Replacing residues in an antibody against an HPt domain-containing protein

The target is an HPt domain-containing protein from Shewanella, possibly just one domain of it: MDTKSIINNELTLALSTFFEQYSQEQQLRLRSTLIAELQRLRLELEKCESNDCFKALTHQFVGIARYLQLKNTVPMANSCDQEQLKHQLSDLLNAVMDYVNER

The starting antibody Fv, numbered sequentially along each chain, is: VH: QVQLVQSGAEVKKPGSSVKVSCKASGGDFILYNIHWVRQAPGQGLEWMGIIIPLLGITYYNQRFKGRVTITADESTSTAYMELSSLRSEDTAVYYCARSYPFIYGGGPLDVWGQGTLVTVSS VL: DIVMTQTPLSLSVTPGQPASISCRSSQSLVNSFGDLLVHWYLQKPGQSPQLLIYEASKRASGVPDRFSGSGSGTDFTLKISRVEAEDVGVYYCMQTLQRPYTFGQGTKLEIK

Predicted complex (target, then binder):
């Protein structure tokens, strides 16, 4: 099993566990807010041209990953170069966008 | 640039209540966790509670035994702290402060209001 | 409740000399990610507290590099490499691992 497949499985399980502790109304607000913040980070990362900028954006992404209790994503993000961080960010954004609570 | 501006000083009698406001500007208020911290004259800092507007959740320090109520109004970007059944030992400066969970995963209070002096005397 | 104990409670320093403030917690402040959930604030005379150091060792924006933090588990240290007149005030450590969040008693720093 490759690293990307392990991360995608972790994201699916972690998001389900995270959102299930909240009401449906809370989940909608959280999901909407997370999508907006991840989209902002993606745009800022596309424009990022300095090491200080990259460190700041990594710090913010790691903050979101810790908030979501993503135990595998946090250490991986801290060792990413810029292109790897773009992929991590896109993976998490897609996972949040695709999350559906069927209850 | 995020700023927190609090309501002015108040003088209260024992047994009454006080409601202090904390208006946020700059940034997205729903993302702010607003804490209340008080400081009695010549004393240290005491955490009173936190409101999480995104989740509609509030947590209190049990030392206040249900005398504190923290609320938020998202439409005005304002948090409130009400302390009831005031005693002379509640004389203190009351601060609001922000933590921002999507940037600082540890919950530091990175922005503080200017403080509100509440004096309780007969 | 987690107790935060600061030493010394008062510190008098000649300008240009280093200062060191210790904070000890009654239990480990490490979260499940290995983060140290202790923060340092400075309250200058007549002012609100301001964040200096977060997560034990990270400087807040705009804080001079003469301020540094370190520590592990239950023992944390704030250091000022060269004290300046603007550094006077009361320094507080704070834990955010477990509610209620708690502060140390404060360390008053003065210039002699």

All the structures and binding outcomes here are computed predictions, not measurements.

The first trial makes the replacement VH Y104P in CDR-H3, where the tyrosine only grazes target H59. Does the variant bind more or less avidly than the starting design? More avidly, by prediction, so it becomes the reference, the best design so far and the base for further replacements. The proline rests against target R66, and VH Y100 gains a contact with target E37. A smaller, nonaromatic side chain may let the loop settle better against the target's helices.

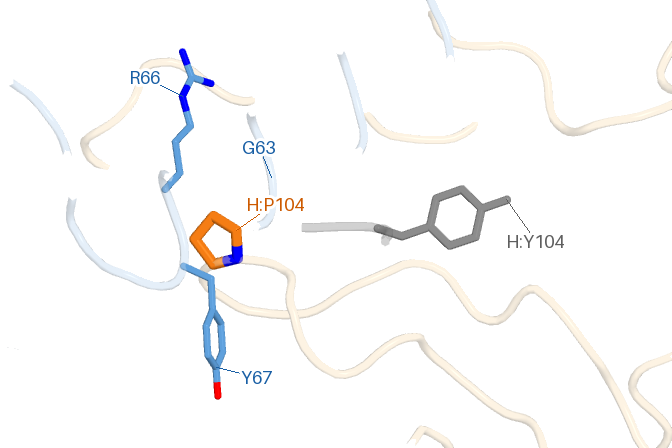
VH Y104P near target G63, R66 and Y67 (blue), with the old binder laid onto the new pose, the old side chain gray and the new one orange. Dashes in these pictures mark polar contacts in a single prediction; the text goes by what most predictions agree on, which may be fewer bonds.

Nearby, VH F102 nestles among target T33, L34, E37, I64 and Y67. Is VH F102L bad news for binding? Yes, predicted binding suffers badly, and the phenylalanine stays. Leucine still meets target L34, E37 and Y67 but loses T33 and I64, while VL K58 loses its contact with target H59. Being hydrophobic is apparently not enough here. It probably takes a broad ring to span both helical stretches of the target.

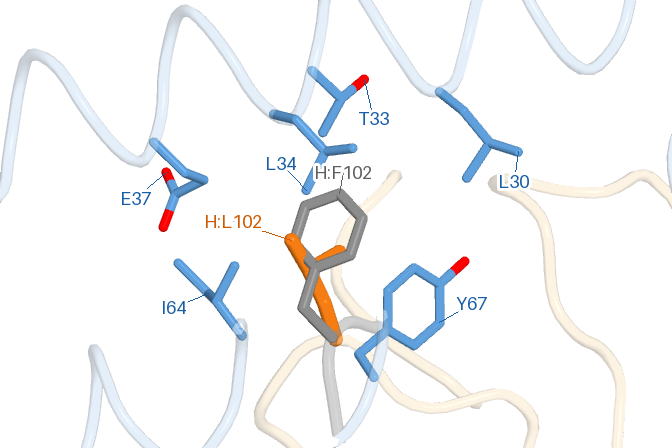
VH F102L among target L30, T33, L34, E37, I64 and Y67.

VH F102H puts a smaller, polar ring in place of the same phenylalanine, between target L34 and Y67. Does it help, hurt or make no difference? It hurts predicted binding severely, and the reference stands. The variant has no reliable placement on the target, so its contacts cannot be read. Histidine is plausibly too polar for this largely hydrophobic spot.

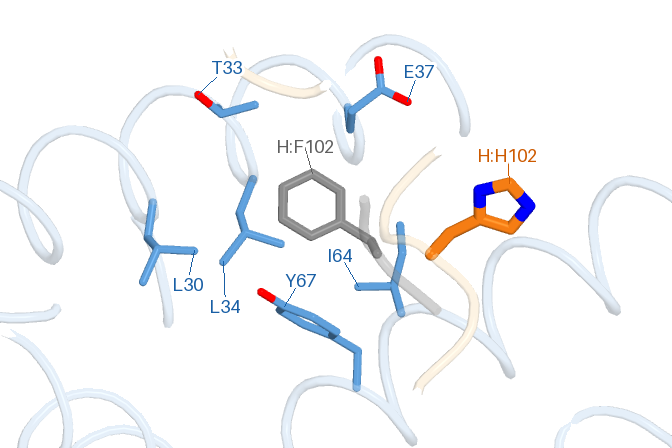
VH F102H laid onto the earlier design's pose, with target L30, T33, L34, E37, I64 and Y67.

The next trial pairs VH L54F with VH P104Y. In CDR-H2, VH L54 lies against target R29, L30 and T33 and hydrogen bonds to R29 through its backbone, while VH P104 touches target R66. Is it true that the pair impairs recognition? True, modelled recognition is greatly impaired, and neither replacement is kept. VH F54 retains only target L30, and VH Y104 finds no steady partner. Undoing the earlier gain at VH 104 probably explains some of the loss, and the bulkier ring at VH 54 may add to it.

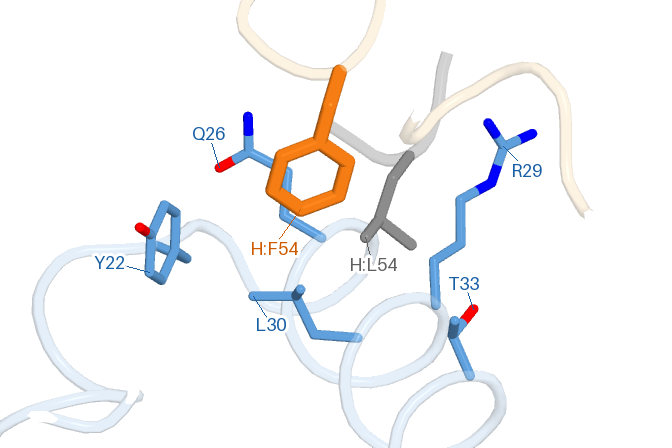
VH L54F beside target Y22, Q26, R29, L30 and T33.

VH Y100L replaces a CDR-H3 tyrosine that both leans on target E37 and hydrogen bonds to it. Is the target held more tightly or less? Less tightly, the prediction says, so the tyrosine remains. Leucine makes no lasting contact with the target. It is shorter and has no hydroxyl to offer the glutamate, which likely accounts for the drop.

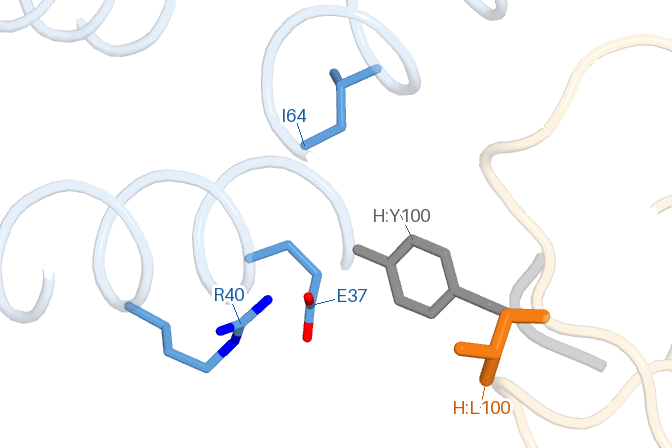
VH Y100L with target E37, R40 and I64.

Next door, VH P101 only brushes target Y67. Does VH P101Y spell trouble? Yes, computed binding falls sharply, and the replacement is dropped. Yet the tyrosine touches target L30 and Y67 and hydrogen bonds to Y67, and VL E55 gains a salt bridge to target R66. Only the contact between VL K58 and target H59 is lost. These contacts do not explain so large a fall, though a bulky residue might strain the loop.

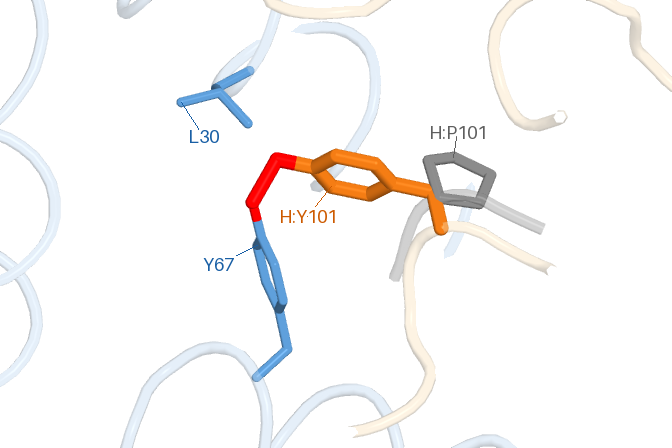
VH P101Y next to target L30 and Y67.

Now VH P101A comes together with VL K58R. The proline has its faint contact with target Y67, and the lysine, in CDR-L2, rests on target H59. Would you rate the pair helpful, harmful or neutral? Helpful to predicted binding, and both replacements enter the reference. Alanine stays at the fringe of target Y67, while arginine keeps the contact with target H59 and adds a hydrogen bond to it. That bond is a plausible reason, but alanine may also relax the loop, and the trial cannot separate the two.

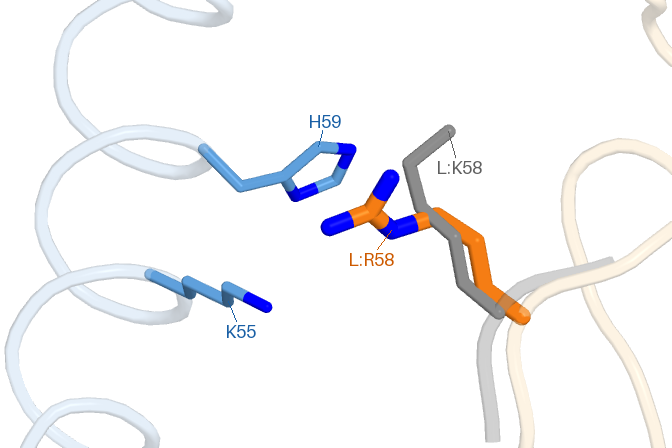
VL K58R with target K55 and H59.

In CDR-L1, VL F33 lies against target R66, and VL F33Y adds a hydroxyl to its ring. Would it be fair to say that this impairs recognition? No, predicted recognition stays about level, and the reference keeps phenylalanine. Tyrosine preserves the contact and adds a hydrogen bond to the backbone of target R66. The new bond may do little more than repay the cost of taking those groups away from water.

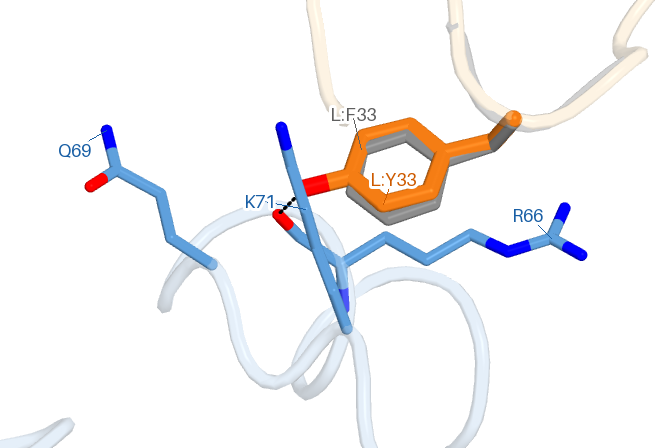
VL F33Y beside target R66, Q69 and K71.

VH Y100N and VL D35R change two polar contacts at once: the tyrosine's hydrogen bond to target E37 and the CDR-L1 aspartate's salt bridge to target R66. Does binding get stronger or weaker? Far weaker in the prediction, so both are discarded. No trustworthy pose emerges. Arginine would put a positive charge near target R66, and asparagine may be too short to reach target E37, so either could contribute.

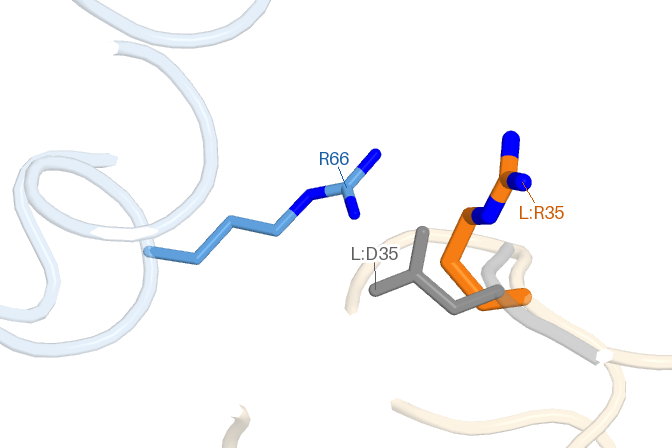
VL D35R and target R66.

Another trial combines VH A101G with VL F33N. The alanine scarcely meets target Y67, and the phenylalanine sits against target R66. Is this bad news for the interface? Yes, expected binding drops steeply, and the reference is unchanged. Glycine has no steady contact, and asparagine only skims target R66 and K71. Elsewhere, VH L31 gains target T33 and VL Y54 hydrogen bonds to target H59, but VH L54 no longer lies against target R29, and VL R58 comes close to the like charge of target R66. A looser loop, the missing ring or both could be behind this rearrangement.

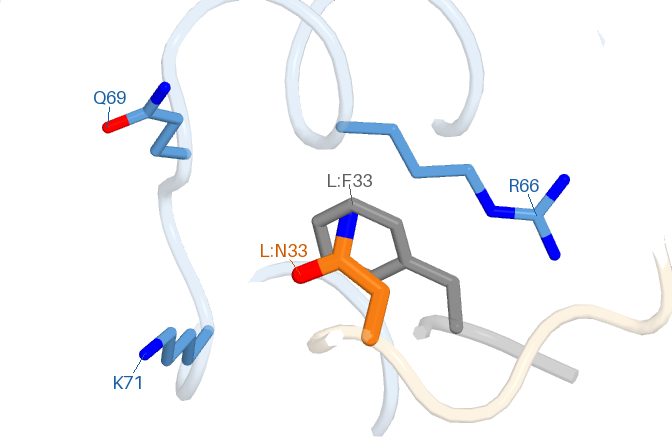
VL F33N near target R66, Q69 and K71.

VH F102Q replaces the ring that touches target T33, L34, E37 and Y67, and alongside it VL Y54N replaces a framework tyrosine at the edge of target H59. Do they help, hurt or leave things level? They hurt modelled binding greatly, and neither is carried forward. The pose is too uncertain to interpret. Given the leucine and histidine results, losing VH F102 is a likely cause, though the share of VL Y54N is unknown.

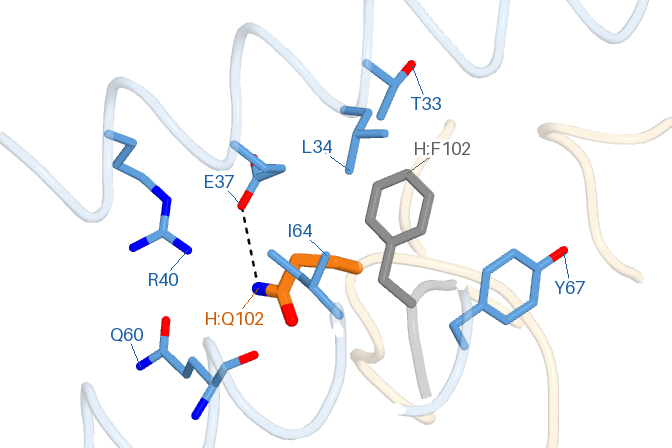
VH F102Q with target T33, L34, E37, R40, Q60, I64 and Y67.

VH P104 now sits against target G63 and R66. Suppose someone claims that VH P104L impairs recognition. Does the claim hold? It does not: computed recognition is about the same, and proline stays in the reference. Leucine touches target R66 but not G63, and VL F33 picks up target V74. Proline's rigid backbone therefore seems dispensable, and an aliphatic side chain that fits against target R66 may be enough.

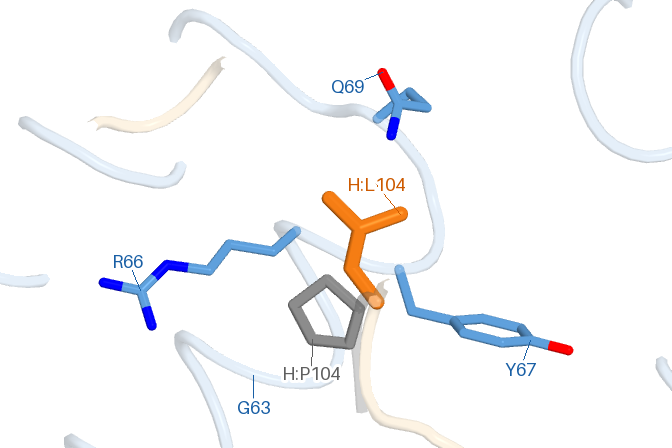
VH P104L beside target G63, R66, Y67 and Q69.

VH L54G removes the side chain that lies across target R29, L30 and T33, at a residue whose backbone also bonds to R29. Does this variant bind more avidly or less? Much less avidly, by prediction, and leucine is retained. Glycine manages only a glancing contact with target R29, and the hydrogen bond disappears too. The leucine probably both covers a hydrophobic patch and holds its own backbone in position.

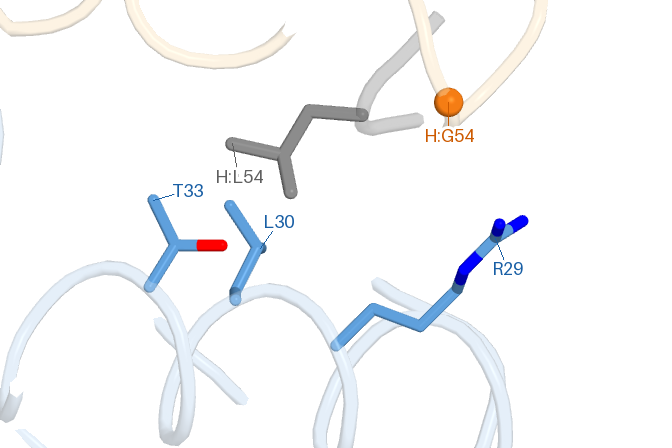
VH L54G with target R29, L30 and T33.

VH A101Y is tried with VL D35Q. The alanine hardly reaches target Y67, while the aspartate forms the salt bridge to target R66. Does binding suffer? Yes, it is predicted to suffer heavily, and the pair is set aside. Tyrosine again touches target L30 and Y67 and hydrogen bonds to Y67, while glutamine meets target R66 without pairing charges. VH L31 gains target T33, and VH P104 loses target G63. Tyrosine at VH 101 is already costly alone in an earlier trial, so the loss cannot be pinned on the salt bridge.

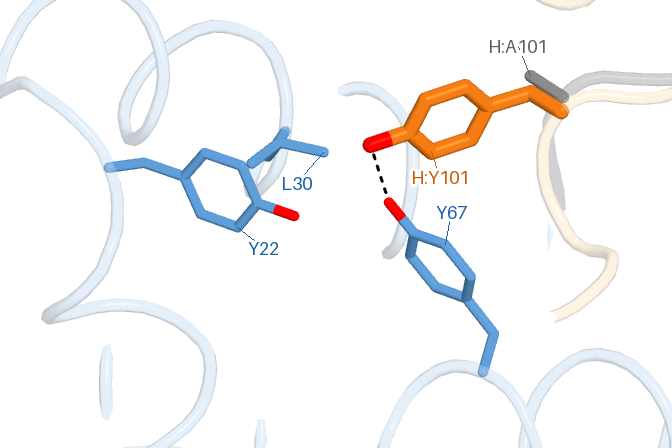
VH A101Y near target Y22, L30 and Y67.

VH I103T puts a smaller, more polar side chain in CDR-H3, where the isoleucine only brushes target Y67. Is that helpful, harmful or neutral? Helpful, according to the prediction, and the variant becomes the reference. Threonine makes just faint contact with target G63 and Y67, too little to explain the gain. It may simply suit a partly exposed position better than isoleucine does.

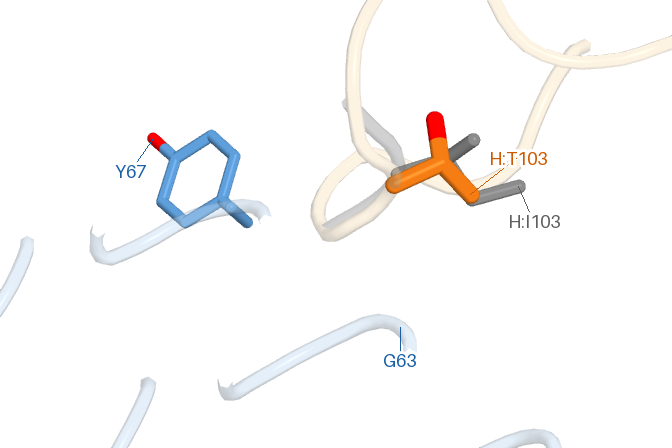
VH I103T beside target G63 and Y67.

VH Y100N is now paired with VL F33Y. In this reference, VH Y100 leans on target E37 and hydrogen bonds to target E37 and Q60, while VL F33 touches target R66, Q69 and K71. Is it true that recognition is impaired? True, predicted recognition declines, and the reference holds. Asparagine has no steady contact, and VL Y33 keeps only target R66. VH F102 gains target I64, while VH P104 loses target G63. Since VL F33Y alone is about neutral on an earlier reference, losing VH Y100 is the likelier cause.

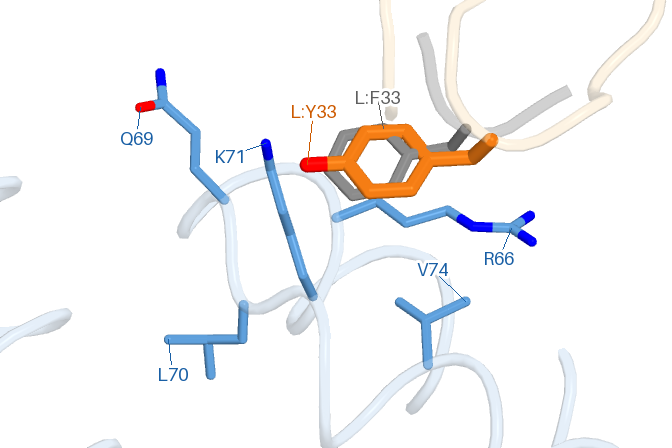
VL F33Y with target R66, Q69, L70, K71 and V74.

The best design overall carries VH P101A, I103T and Y104P together with VL K58R. It is predicted to bind far better than the start, with a confidently modelled interface, and its sequence is: VH: QVQLVQSGAEVKKPGSSVKVSCKASGGDFILYNIHWVRQAPGQGLEWMGIIIPLLGITYYNQRFKGRVTITADESTSTAYMELSSLRSEDTAVYYCARSYAFTPGGGPLDVWGQGTLVTVSS VL: DIVMTQTPLSLSVTPGQPASISCRSSQSLVNSFGDLLVHWYLQKPGQSPQLLIYEASRRASGVPDRFSGSGSGTDFTLKISRVEAEDVGVYYCMQTLQRPYTFGQGTKLEIK

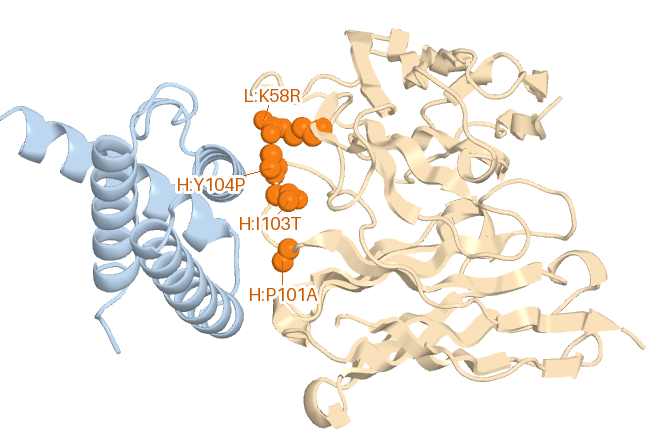
The whole final complex, with the target pale blue, the binder pale orange and the side chains that differ from the start as orange spheres.

Against this mostly helical site, the predictions favor a few well-fitted anchors. VH 102 wants phenylalanine between target L34 and Y67, VH 54 wants leucine across target R29, L30 and T33, and VH 100 wants a tyrosine that can hydrogen bond to target E37 and Q60. Around them, modest side chains fare best: alanine or proline at VH 101, threonine at VH 103, and proline or leucine at VH 104. VH L55 against target Y22, Q26 and L30, and the salt bridge from VH E74 to target R29, also belong to the interface but are untested.

On VL, where the evidence comes mostly from paired replacements, the predictions favor an aromatic ring at 33 and aspartate at 35, both facing target R66, and arginine at 58 bonding to target H59. They argue against shrinking the anchors, against tyrosine at VH 101 or 104, and probably against a positive charge at VL 35. Extra contacts alone do not guarantee better predicted binding.